# Reshaping a nanobody against an anti-anti-sigma factor

The surface our nanobody covers, on an anti-anti-sigma factor from Azoarcus, is a largely hydrophobic patch of helices and loops with acidic residues along one edge.

Here is the target: MSHPADTDQPDAEDRLRVALTGDVDIYAAETLKAQLLDQLLRTRVLELDLAEVSLIDTAGMQILVLLKRTAEREGRELRLSQHSATAAEAIQFLGLGPFFGDPLPIQPQWT

And here is the starting nanobody: DVQLQASGGGSVQAGGSLRLSCVASQNLSSFGAVGWYRQVPGSQRERVALIWFDDETFAGSVEGRFTISRDNAKNSIYLQMNNLKPEDSAVYYCRAFNRKFYWGQGTQVTVSS

Every structure and binding effect we discuss is computed, a model's judgment of the interface rather than a measurement. Numbering runs sequentially along each chain, not by an antibody scheme. Mutations are always in the binder, and we compare each variant with the parent, the best design so far.

## p.Phe53Ile

We begin in CDR2, where Phe53 rests against the target's Thr58 and Gln62. In simulations of the complex, p.Phe53Ile is predicted to bind about as favorably as the parent, which stays.

Isoleucine keeps only the Gln62 contact. Elsewhere, binder Asn98 gains a hydrogen bond to target Thr58, while binder Phe97 leaves target Ala90. These changes may cancel out.

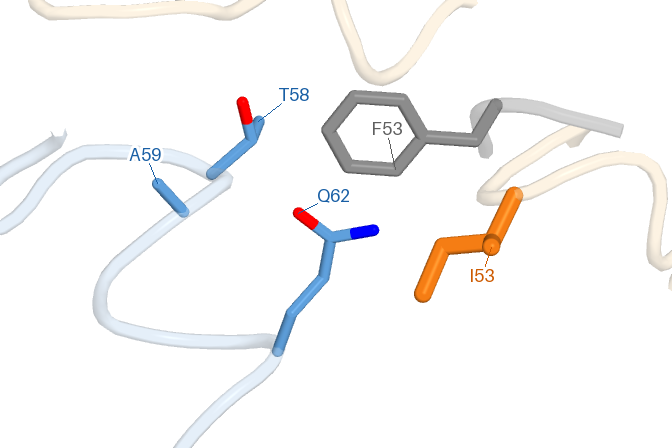
Here is p.Phe53Ile beside target Thr58, Ala59 and Gln62, with the old side chain gray, the new one orange and target residues blue. In every panel, a dashed line is a polar contact in that particular model; some don't hold up in repeat predictions, and the text doesn't count them.

## p.Phe53Ile and p.Asp54Asn

Now pair that mutation with one at neighboring Asp54, which has no lasting target contact. Computationally, this variant is expected to bind comparably to the parent, so neither mutation is kept.

Ile53 again touches target Gln62, and Asn54 finds no steady partner. The charge at 54 seems to matter little here.

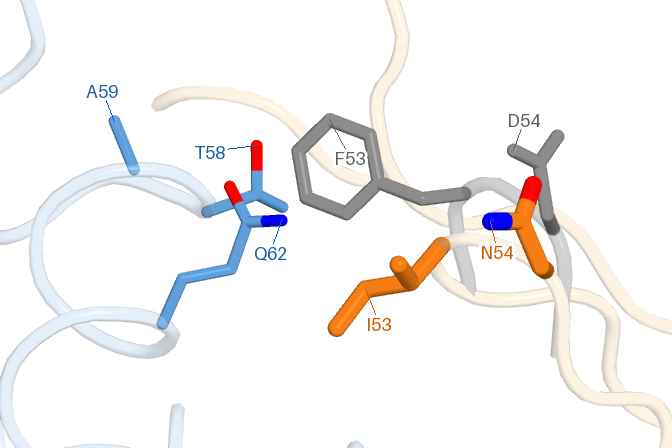
We see p.Phe53Ile and p.Asp54Asn near target Thr58, Ala59 and Gln62.

## p.Phe31Arg and p.Asp55Ile

Neither Phe31 in CDR1 nor Asp55 in CDR2 holds a steady contact with the target. Introduce p.Phe31Arg and p.Asp55Ile, and you get a predicted improvement in binding. This becomes the parent.

Arg31 lies against target Ile26, and its backbone hydrogen-bonds to target Thr58; Ile55 just grazes target Arg69. Binder Phe53 loses target Thr58, and binder Phe101 loses target Ala90. Recruiting CDR1 plausibly outweighs those losses, although we cannot divide the credit between the mutations.

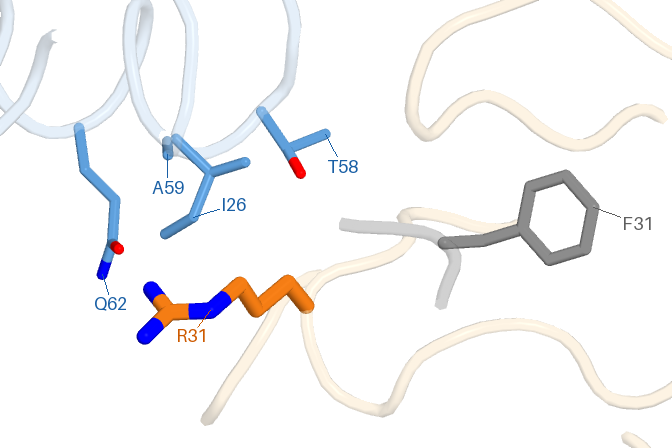
With the old binder laid onto the new pose, p.Phe31Arg appears near target Ile26, Thr58, Ala59 and Gln62.

## p.Arg95Tyr and p.Phe97Met

In CDR3, Arg95 leans on target Phe93 and Trp110, while Phe97 sits among target Asp57, Thr58, Ala90, Phe93 and Leu94. Set against the parent, this variant's predicted binding is inferior, and we discard it.

Tyr95 keeps the arginine's partners, but Met97 misses target Leu94, and binder Tyr37 loses its packing against target Phe93. A flexible methionine may fill this hollow less well than a ring, though either mutation could be responsible.

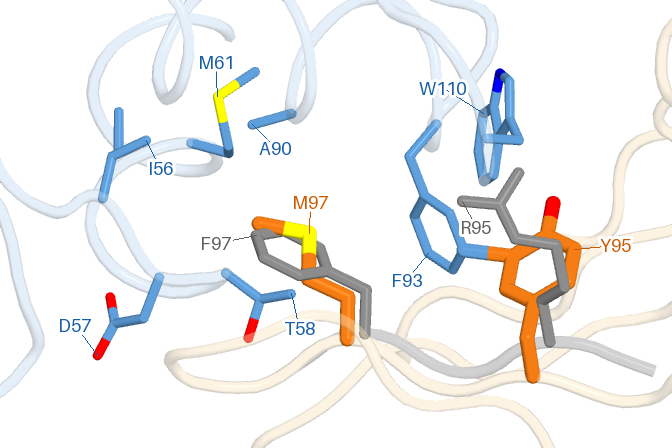
Both p.Arg95Tyr and p.Phe97Met are shown among target residues including Asp57, Thr58, Ala90, Phe93 and Trp110.

## p.Ala33Pro

Ala33, in CDR1, only brushes target Thr58, Phe93 and Leu94. In simulations, p.Ala33Pro is predicted to bind far less favorably than the parent and is dropped.

The model cannot place this binder reliably. Proline adds bulk, restricts the backbone and removes its amide hydrogen, any of which could disturb a loop so close to the target.

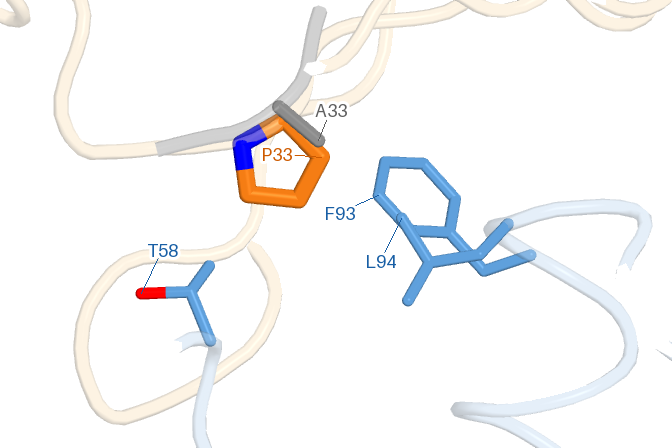
This view shows p.Ala33Pro with target Thr58, Phe93 and Leu94.

## p.Ile55Leu and p.Phe101Trp

Binder Ile55 skims target Arg69, and Phe101, in CDR3, lies against target Glu89 and Phe93. The binder carrying both mutations is computed to bind much more poorly than the parent, which we retain.

No dependable pose emerges. Tryptophan may be too large for its place against the helix, but the leucine could also contribute.

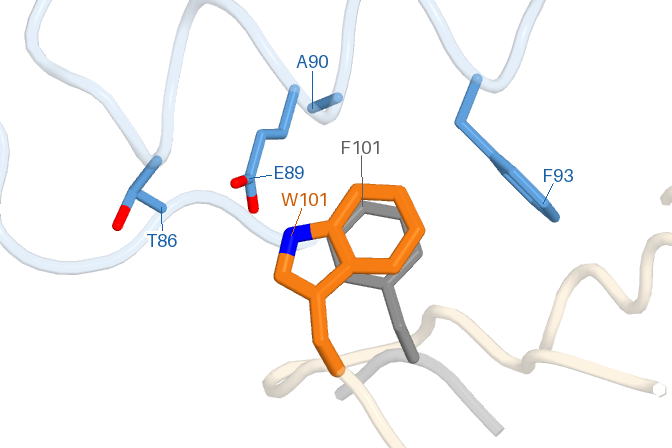
Here p.Phe101Trp faces target Thr86, Glu89, Ala90 and Phe93.

## p.Phe53Tyr and p.Arg99Leu

Phe53 touches target Gln62. Arg99, in CDR3, forms salt bridges with target Asp23, Asp25 and Asp57 and also lies against target Leu55. Introduce both mutations, and you get a steep predicted decline in binding, so the parent stands.

The binder's placement becomes uncertain. Leucine cannot pair with aspartates, a likely cost, though the tyrosine's effect is mixed in.

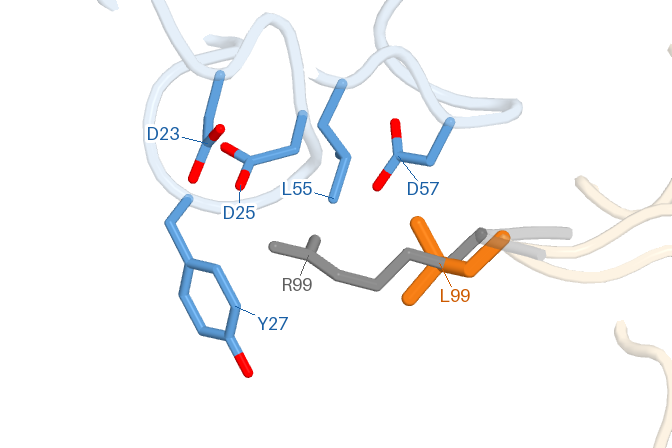
We see p.Arg99Leu beside target Asp23, Asp25, Tyr27, Leu55 and Asp57.

## p.Arg99Phe

Here Arg99, the partner of those target aspartates, changes alone. Set against the parent, p.Arg99Phe is predicted to be far inferior, and we keep the arginine.

There is no trustworthy pose, and this time one mutation suffices. Together with the leucine variant, this suggests that the acidic edge prefers a positive charge to a hydrophobic group.

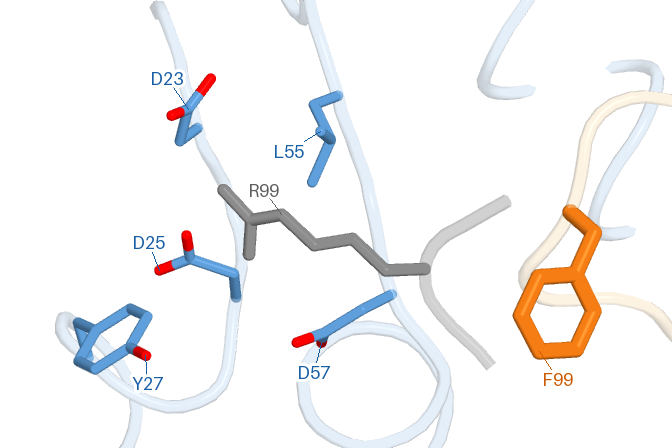
Laid onto the parent's pose, p.Arg99Phe appears near target Asp23, Asp25, Tyr27, Leu55 and Asp57.

## p.Phe53Ile alongside Arg31 and Ile55

We return to Phe53, which in this parent touches only target Gln62. In simulations, p.Phe53Ile is predicted to bind more favorably than the parent and takes its place.

Ile53 keeps that contact, and binder Phe97 loses target Leu94, so the contacts do not explain the gain. Notice that this mutation was neutral before Arg31 and Ile55 arrived: its effect appears to depend on its surroundings.

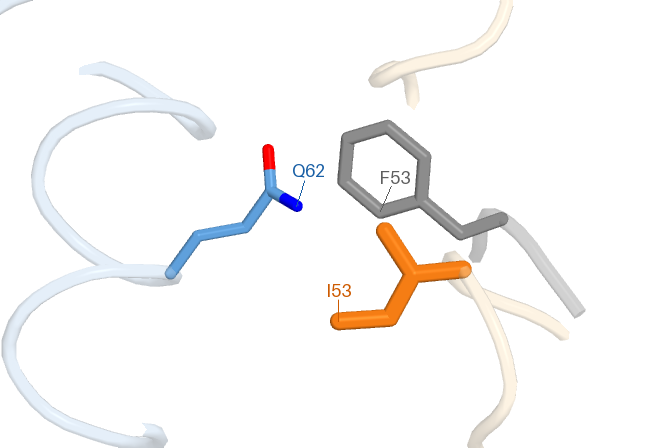
This close-up shows p.Phe53Ile with target Gln62.

## p.Trp52Met and p.Thr57Val

In CDR2, Trp52 spreads over target Thr58, Met61, Gln62, Val65 and Leu94, while binder Thr57 has no steady partner. The double mutant is computed to bind favorably compared with the parent, and both mutations go forward.

Met52 keeps all those neighbors except Leu94, and Val57 reaches target Phe99. The backbone of binder Ala33 now hydrogen-bonds to target Thr58, while binder Arg31 gives up its bonds to target Thr58 and Gln62. Binder Tyr37 shifts its hydrogen bond from the backbone of target Phe93 to that of Leu94, and packs there too. Perhaps the slimmer methionine lets the binder resettle while valine extends the hydrophobic contact, but neither is tested alone.

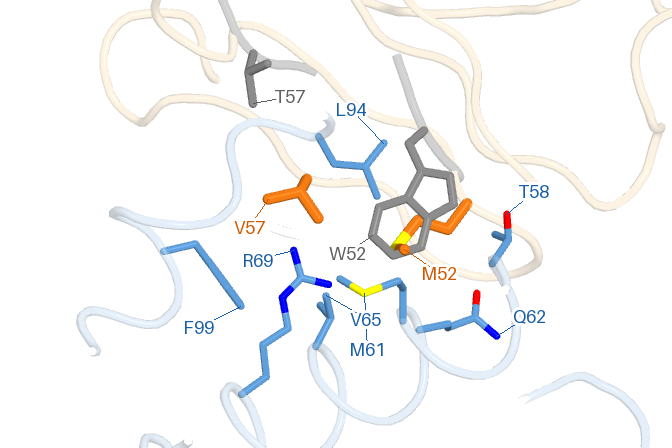
Here are p.Trp52Met and p.Thr57Val with target residues including Met61, Gln62, Val65, Leu94 and Phe99.

## p.Leu50Asp and p.Ile53Phe

Leu50, in CDR2, nestles against target Leu94 and Leu96. Ile53 now contacts target Thr58 and Ala59, with its backbone bonded to target Gln62. Introduce both mutations, and you get a sharp predicted decline in binding; we keep neither.

The model finds no convincing arrangement. Burying a charge against leucines is probably costly, and the returning ring may no longer fit.

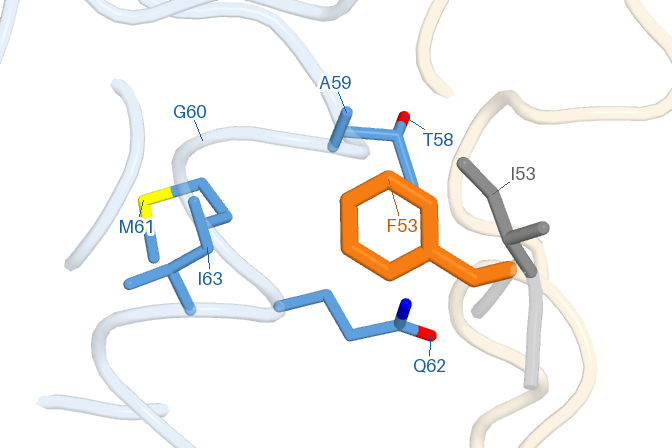
Overlaid on the parent's pose, p.Ile53Phe sits by target Thr58, Ala59, Gln62 and their neighbors.

## p.Ala33Val

Ala33 hydrogen-bonds through its backbone to target Thr58. Set against the parent, p.Ala33Val is far inferior in predicted binding and is set aside.

Val33 presses on target Thr58 and Leu94, but its backbone bond disappears, and binder Arg31 bonds to Thr58 instead. Binder Leu50 loses target Leu94, and binder Met52 loses target Thr58 and Met61. The branched side chain seems to wedge its neighbors away.

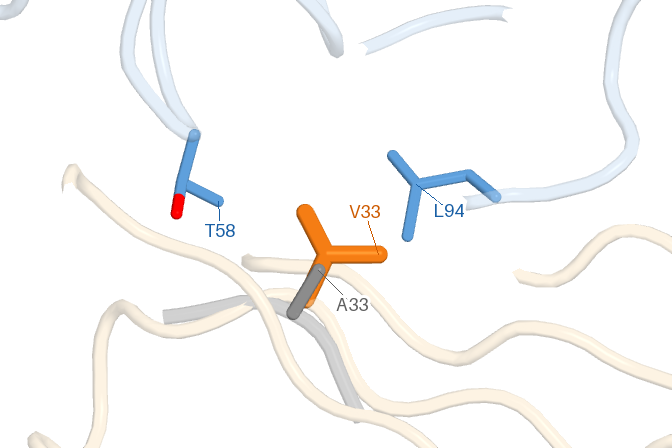
We see p.Ala33Val next to target Thr58 and Leu94.

## p.Met52Gly and p.Phe101Asp

Met52 covers target Thr58, Met61, Gln62 and Val65, while Phe101 meets target Glu89, Ala90 and Phe93. In simulations, this variant is predicted to bind far less favorably than the parent, which remains.

No reliable complex forms in the model. Glycine removes a packing side chain, and aspartate trades a ring for a negative charge near Glu89. Either could explain the loss.

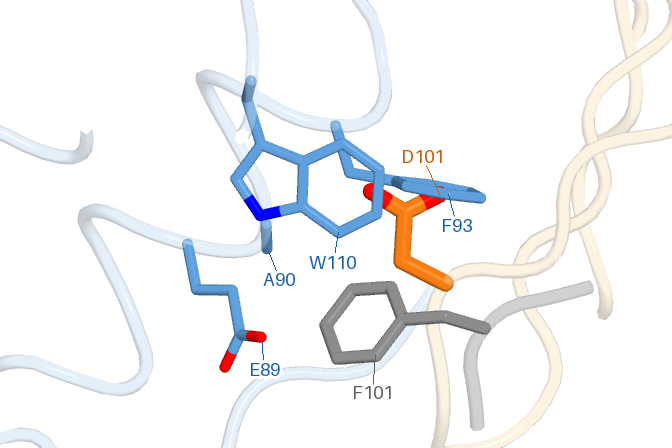
On the parent's pose, p.Phe101Asp is shown with target Glu89, Ala90, Phe93 and Trp110.

## p.Leu50Asp and p.Val57Ser

Leu50 contacts target Leu94 and Leu96, and Val57 contacts target Phe99. Computationally, the binder carrying both mutations is expected to bind much less well than the parent and goes no further.

The docking is unresolved. Both mutations put polar groups against oily surface, and aspartate at 50 has now fared badly with different companions, which makes it a suspect.

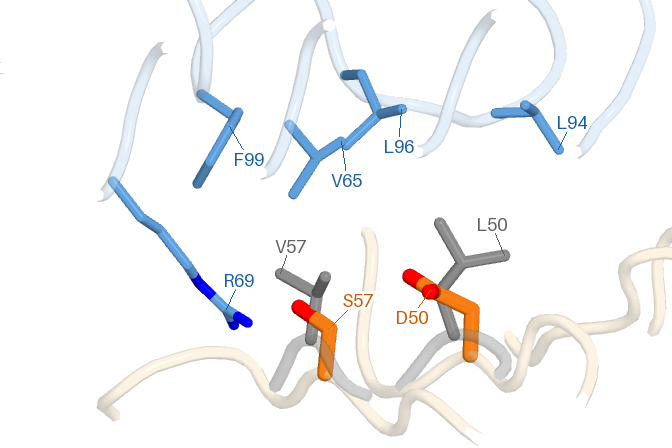
Superimposed on the parent's pose, p.Leu50Asp and p.Val57Ser appear with target Val65, Arg69, Leu94, Leu96 and Phe99.

## p.Leu50Ile and p.Ala96Pro

Leu50 sits on the same target leucines, while Ala96, in CDR3, makes only glancing contact with target Phe93. Introduce this pair, and you get a large predicted decline in binding, leaving the parent in place.

Ile50 keeps both leucines, and Pro96 has no steady contact. Binder Arg31, Arg47 and Val57 gain contacts, but binder Phe97 and Asn98 lose their hydrogen bonds to target Thr58. That points toward proline distorting CDR3, without clearing the isoleucine.

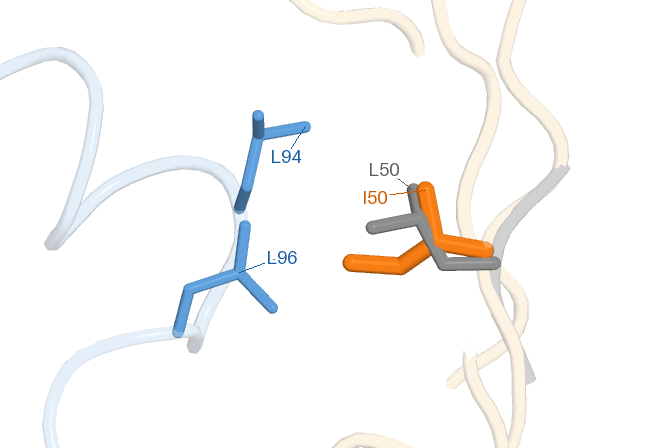
Here p.Leu50Ile is drawn with target Leu94 and Leu96.

## p.Arg31Tyr and p.Leu50Gly

Arg31 rests on target Ile26, and Leu50 on target Leu94 and Leu96. Set against the parent, this variant's predicted binding is far inferior, so it is dropped.

The model settles on no clear pose. Glycine probably leaves a gap over the leucines, though the tyrosine may share the blame.

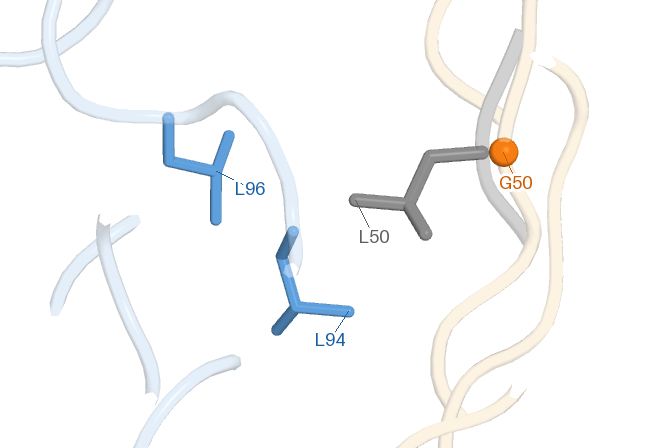
Placed on the parent's pose, p.Leu50Gly is shown beside target Leu94 and Leu96.

## p.Gly32Ser and p.Ala33Val

In CDR1, Gly32 lightly touches target Thr58, the residue to which Ala33 bonds. In simulations, this variant is predicted to bind far less favorably than the parent, and neither mutation is kept.

Ser32 adds little contact. Val33 again trades its hydrogen bond for packing on target Thr58 and Leu94, as binder Arg31 bonds to Thr58. Binder Met52 loses Thr58, and binder Asp54 and Ile55 lose contacts with target Gln62. Serine evidently does not relieve the likely crowding.

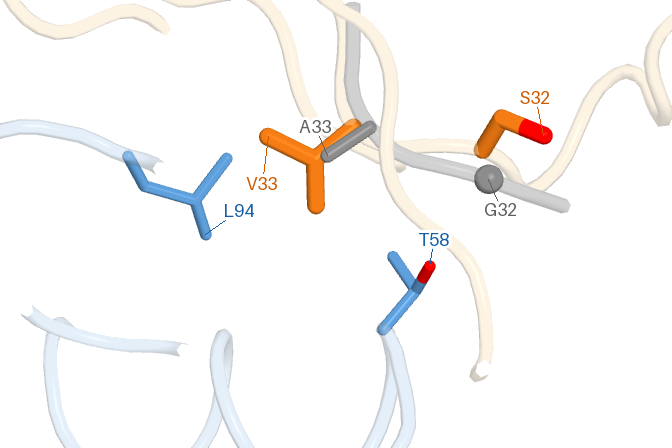
We see p.Gly32Ser and p.Ala33Val near target Thr58 and Leu94.

## What this target wants

The best design carries p.Phe31Arg, p.Trp52Met, p.Phe53Ile, p.Asp55Ile and p.Thr57Val. It is predicted to bind far better than the starting nanobody, with a confidently modelled interface.

Here is its sequence: DVQLQASGGGSVQAGGSLRLSCVASQNLSSRGAVGWYRQVPGSQRERVALIMIDIEVFAGSVEGRFTISRDNAKNSIYLQMNNLKPEDSAVYYCRAFNRKFYWGQGTQVTVSS

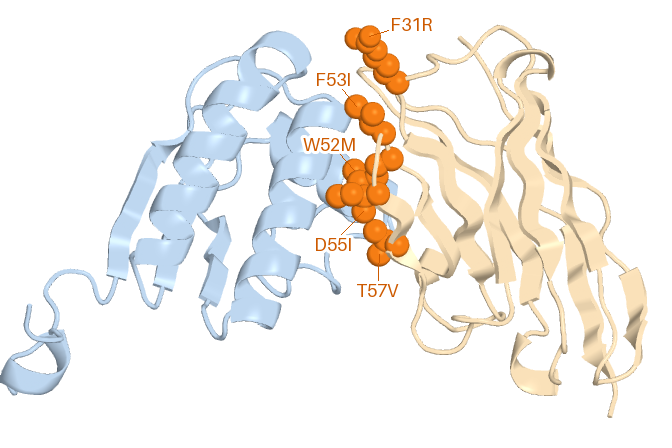
The whole final complex shows the target in pale blue, the binder in pale orange and the side chains that differ from the start as orange spheres.

The predictions favor hydrophobic side chains of moderate size in the binder's CDR2: Leu50 on target Leu94 and Leu96, Met52, Ile53 and Ile55 along the helix bearing target Gln62, and Val57 on target Phe99. They favor keeping the binder's rings, Phe97 and Phe101, over target Ala90 and Phe93, with binder Tyr37 and Arg95 hydrogen-bonding to the backbone nearby. Many of these preferences rest on paired mutations.

Target Thr58 appears to be the polar anchor, bonded to binder Ala33, Phe97 and Asn98. The predictions also favor binder Arg31 by target Ile26 and binder Arg99 near the acidic edge, although the final model shows Arg99 only against target Leu55, without steady salt bridges.

What they disfavor in the binder is valine or proline at 33 and a hydrophobic replacement at 99. Less certainly, they warn against proline at 96, and against charges or gaps at 50, 52 and 101, where the binder meets the target's hydrophobic patch.